Nanobody substitutions against a phospholipid transport binding protein

A helical lysine is the most distinctive residue of this site, with several residues of the nanobody's CDR3 gathered around it. The target is the phospholipid transport system transporter-binding protein from Alteromonadaceae. Every structure here is modelled, and every verdict on binding is a prediction from the modelled interface, not a measurement.

Target: MSERTLITLSGALDRQSLTKDWWSQLSSSDKQSYRQAGACTFDFAKVERVDSAGLAWTINAIRDGRAQGIKITLCNLPEKMLKLAKISEIDALLPVQNATPSQ

Starting nanobody: EVQLVESGGGLVQPGRSLTLSCAASGFTLSNSLMGWYRQAPGKQRELVALILGGNTYYADSVKGRFTISRDNAKNSIYLQMNSLRPEDTALYYCAKDADDDDGTINLNVDYWGQGTQVTVSS

Numbering is sequential along each chain, not an antibody scheme. That lysine, target Lys80, initially forms a salt bridge with binder Asp110 and hydrogen bonds with the CDR3 backbone. Binder Ile105 and Leu107 pair backbones with target Val50 and Glu48, while binder Tyr37, Leu50 and Asp97 meet target Lys83, and CDR2 covers target Ile87. Each round makes substitutions in the running best nanobody.

Round 1 tries N106F, and there is reason to expect weaker binding. Asn106 in CDR3 bonds to target Lys80 through its backbone. The phenylalanine variant cannot be placed reliably, so a poor fit for the ring is only a guess.

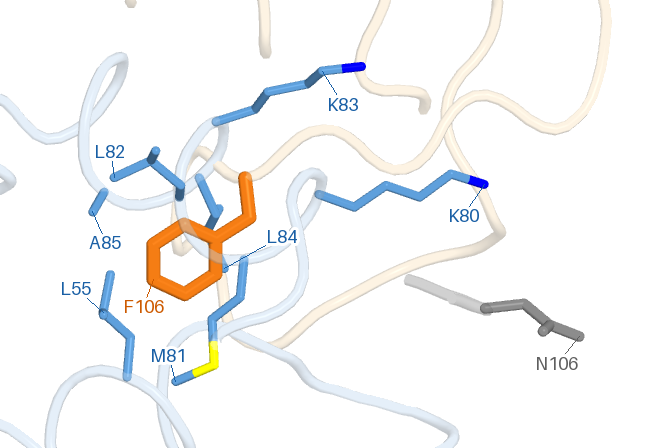
N106F is overlaid on the earlier pose near target Lys80 and Leu84, with the old side chain gray, the new one orange and target residues blue. These views use one predicted model apiece and draw its polar contacts as dashes; the text counts only contacts that most of the models share.

In round 2, the D97E+I105M variant's predicted affinity decreases. Asp97 forms a salt bridge with target Lys83, and Ile105 rests against target Val50, Lys80 and Leu84. Both replacements keep the general chemistry but reach farther. No dependable pose emerges, and neither can be blamed alone.

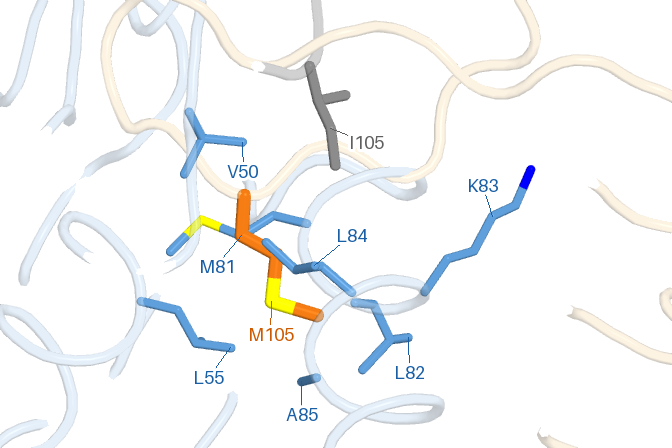
I105M is overlaid on the earlier pose near target Val50 and Leu84.

Should N55K+D110T be made, as in round 3, recognition of the target is expected to improve greatly. Position 55 in CDR2 leans on target Ile87 before and after, while Thr110 replaces the salt bridge to target Lys80 with a hydrogen bond. That particular charge pair therefore seems dispensable, though the credit cannot be divided. Both substitutions carry forward.

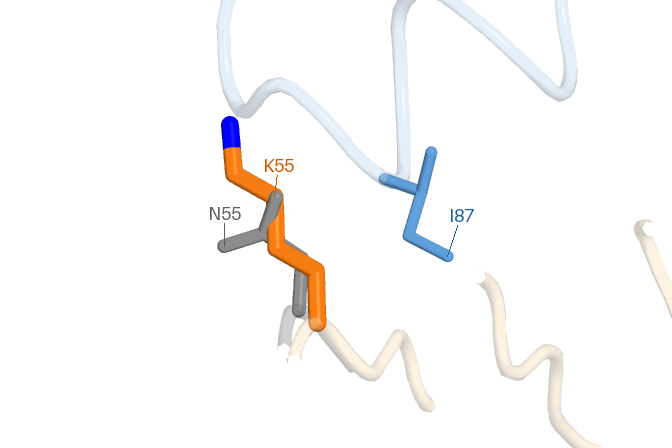
N55K is shown beside target Ile87.

Round 4 sets I51D+Y57F against the running best, and its modelled binding is far inferior. Binder Ile51 only grazes target Ile87, while Tyr57 lies against target Lys86 and Ile87. A charge at the usually inward-facing position 51 might unsettle CDR2, but the tyrosine hydroxyl goes too, and the variant's placement is uncertain.

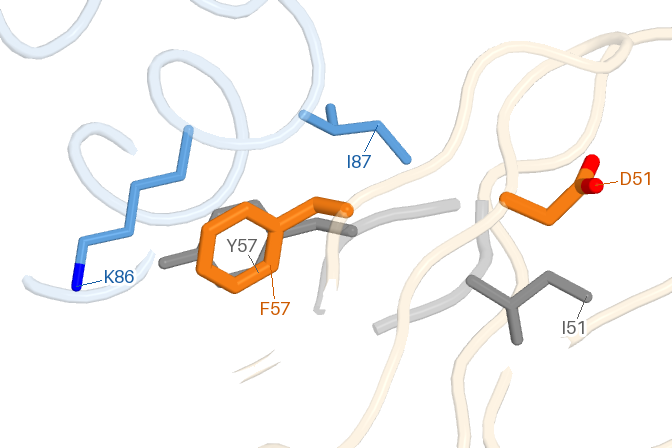
I51D+Y57F is shown with target Lys86 and Ile87.

Round 5 brings D102Y, which is expected to strengthen binding. Aspartate and tyrosine alike merely brush target Gln16, so direct contacts do not explain the gain. Binder Thr104 newly reaches target Asp14, suggesting that CDR3 settles a little differently. Tyr102 is kept.

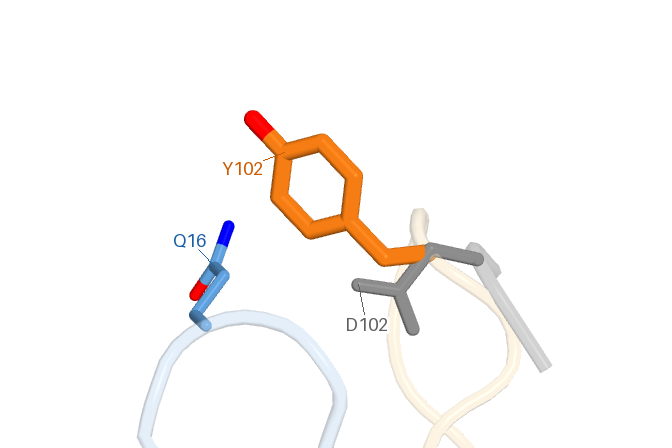
D102Y is shown beside target Gln16.

With D97Y in round 6, computed affinity drops sharply. In the running best, Asp97 forms salt bridges with both target Lys80 and Lys83. Tyrosine is bulky and neutral, presumably a poor partner for two positive charges, and the variant finds no convincing pose.

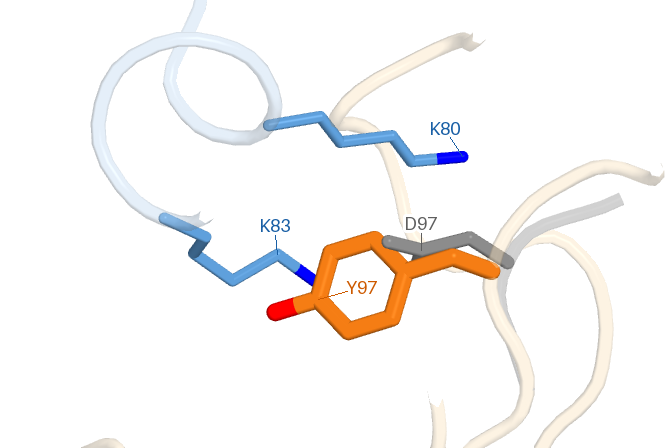
D97Y is overlaid on the earlier pose with target Lys80 and Lys83.

Make T104I, as round 7 does, and recognition is predicted to deteriorate. Thr104 sits against target Asp14, Arg49 and Val50. Isoleucine loses the valine contact, although binder Tyr57 gains a hydrogen bond to target Lys86. This largely polar patch may prefer threonine's size and hydroxyl.

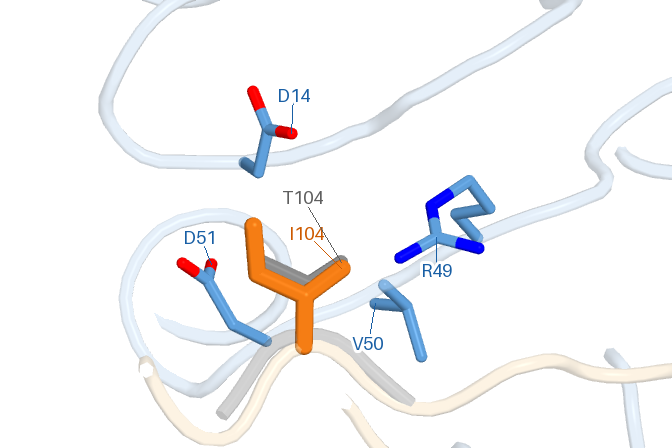
T104I is shown among target Asp14, Arg49, Val50 and Asp51.

Round 8 compares Y57N+N106D with the running best and finds its predicted binding superior. Asn57 keeps the packing against target Lys86 and Ile87 and adds a hydrogen bond to that lysine's backbone. Asp106 retains its backbone bond to target Lys80, and Thr104 now meets target Asp51. Either the new bond or extra negative charge near a basic surface could help. Both substitutions stay.

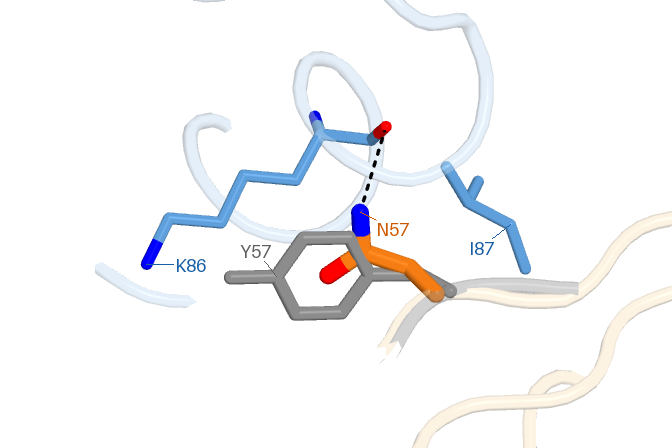
Y57N is shown with target Lys86 and Ile87.

Round 9 tests D97N, and there is reason to expect much weaker binding. Asparagine nearly matches aspartate in shape but cannot form its salt bridges to target Lys80 and Lys83. There is no trustworthy pose to inspect, yet so conservative a swap points to the charge itself.

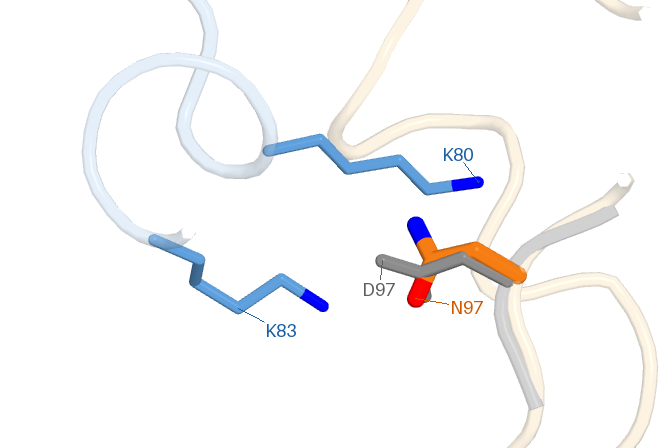
D97N is overlaid on the earlier pose with target Lys80 and Lys83.

In round 10, the Y102Q+I105D variant's modelled affinity falls steeply. Neither new residue keeps a stable contact, so the backbone pairing of position 105 with target Val50 disappears. The binder shifts: Ala98 gains a backbone bond to target Lys80, but Asp97 loses its bridge to that lysine and Thr104 leaves target Asp14 and Arg49. Charging a hydrophobic packing position is the likelier cause, though it is not isolated.

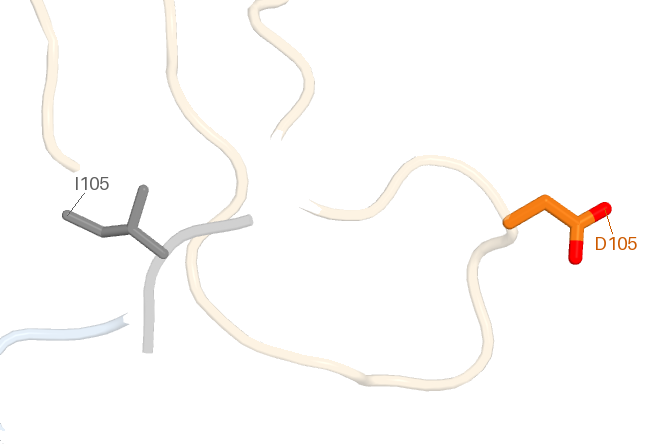
I105D is shown with the old binder laid onto the new pose and no target residue near enough to draw.

Should L52I+N108Q be made, as in round 11, predicted recognition worsens greatly. Position 52 in CDR2 still contacts target Ile87. Position 108 in CDR3 still skims target Lys80 and loses only a faint touch on target Glu48. These small differences do not account for so large a loss.

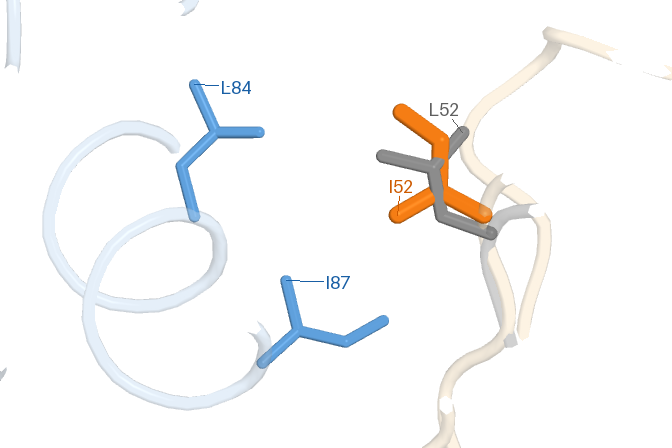
L52I is shown with target Leu84 and Ile87.

Round 12 weighs D106R against the running best, and its computed binding is far poorer. The backbone bond to target Lys80 survives, while Thr104 loses target Asp51. A long, positive side chain plausibly sits badly near target Arg49 and Lys80.

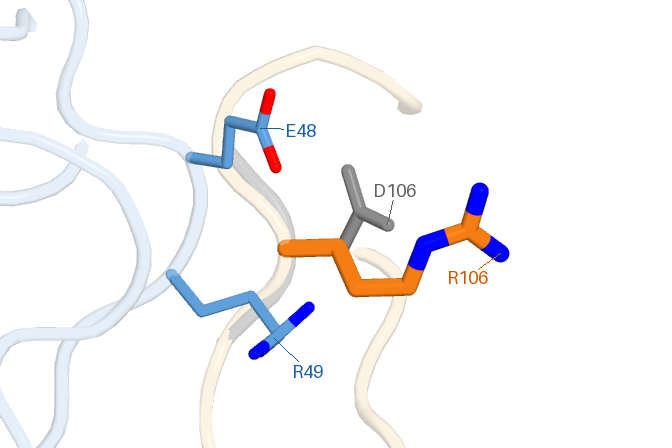
D106R is shown with target Glu48 and Arg49.

Round 13 introduces T104G+V109Q, which is expected to weaken binding considerably. Gln109 preserves the backbone bond to target Lys80. Glycine gives up threonine's packing on target Asp14 and Arg49 and hardly reaches target Val50 and Asp51. The missing side chain is a reasonable suspect, but Gln109 may contribute.

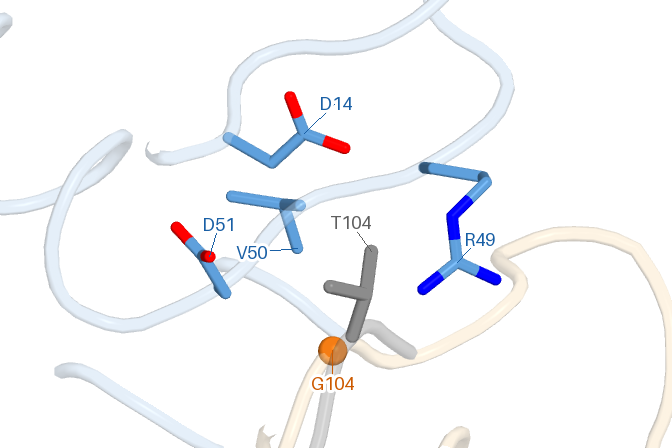
T104G is shown among target Asp14, Arg49, Val50 and Asp51.

For D97P+G103D in round 14, predicted affinity decreases steeply. Proline removes the charge that pairs with target Lys80 and Lys83, and an acid replaces Gly103 at the fringe of target Asp51. Either could also distort CDR3, and the model gives no reliable placement.

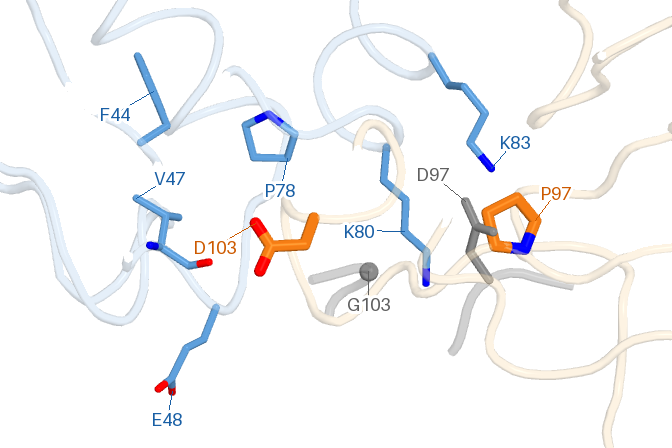
D97P+G103D is overlaid on the earlier pose near target Glu48, Lys80 and Lys83.

Make I105F, as in round 15, and recognition is predicted to deteriorate severely. The backbone pairing with target Val50 holds, but the ring lies against target Leu84 instead of Lys80. Neighbouring Thr104 loses target Asp14 and Asp51, suggesting that the extra bulk displaces this stretch of loop.

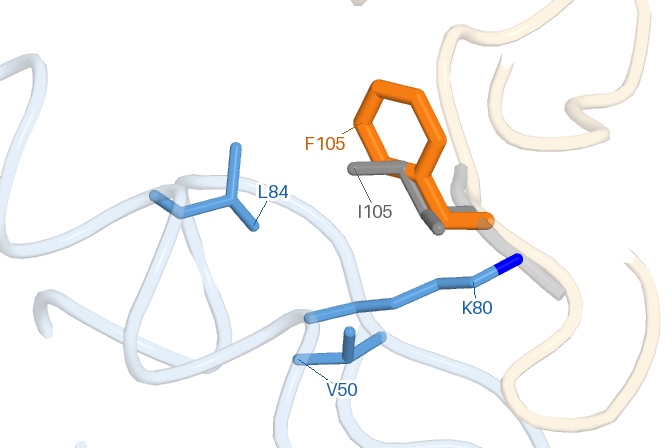
I105F is shown with target Val50, Lys80 and Leu84.

Round 16 sets T104M against the running best, and its modelled binding is inferior. Methionine keeps target Asp14, Arg49 and Val50 but misses Asp51. As with isoleucine, a larger nonpolar side chain seems less suited here than threonine.

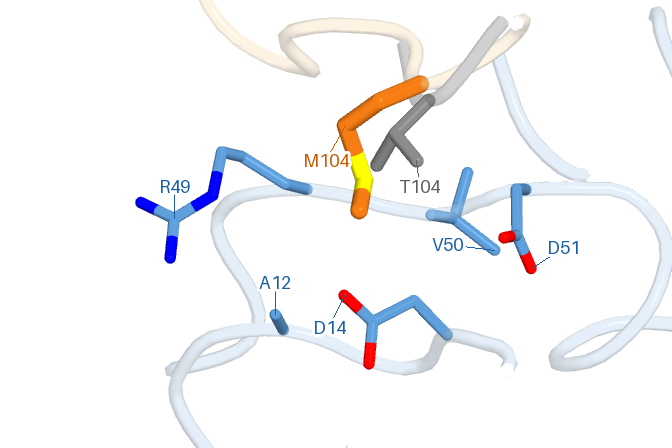
T104M is shown among target Asp14, Arg49, Val50 and Asp51.

Round 17 tries I105Y+N108Y, and there is reason to expect weaker binding. Tyr108 adds a hydrogen bond to the backbone of target Val47 and rests on target Glu48. Tyr105 behaves like phenylalanine, keeping the backbone pairing but trading target Lys80 for Leu84, while Thr104 again loses both target aspartates. Tyr108 may offset part of the ring's cost, but it is not tested alone.

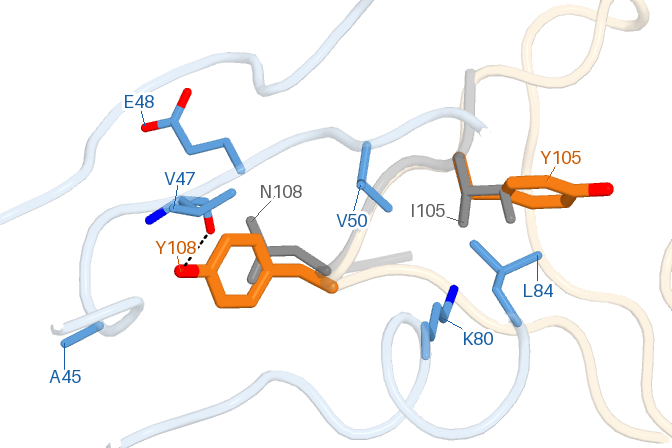
I105Y+N108Y is shown with target Val47, Glu48, Val50, Lys80 and Leu84.

The best design overall comes from round 8. It carries N55K+Y57N+D102Y+N106D+D110T, has a confidently modelled interface, and is predicted to bind far better than the start.

Final nanobody: EVQLVESGGGLVQPGRSLTLSCAASGFTLSNSLMGWYRQAPGKQRELVALILGGKTNYADSVKGRFTISRDNAKNSIYLQMNSLRPEDTALYYCAKDADDDYGTIDLNVTYWGQGTQVTVSS

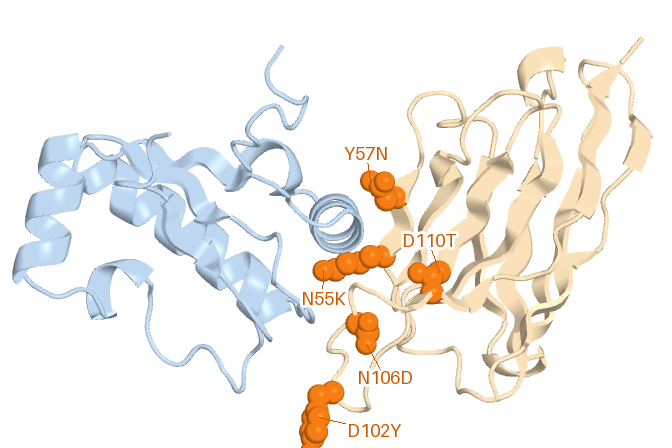
The final complex shows the target in pale blue, the binder in pale orange and side chains that differ from the start as orange spheres.

The predictions favor a binder organized around target Lys80 and Lys83. Binder position 97 wants aspartate to bridge both, supported by Thr110 and the backbone of positions 106 and 109 at the first lysine, and by Tyr37, Leu47 and Leu50 at the second. Along the target's Val47 to Asp51 loop, they favor compact, polar Thr104, aliphatic Ile105 and Leu107 with their backbone pairing intact, and Asp100 opposite target Arg49.

In CDR2, the favored set is Leu52, Lys55 and Asn57 over target Ile87, with Asn57 also bonding to the backbone of target Lys86. Tyrosine is preferred at binder position 102 and aspartate at 106, though only Tyr102 shows its benefit as a single substitution. The predictions argue against removing the charge at 97, larger nonpolar residues at 104, rings and probably acids at 105, and phenylalanine or arginine at 106.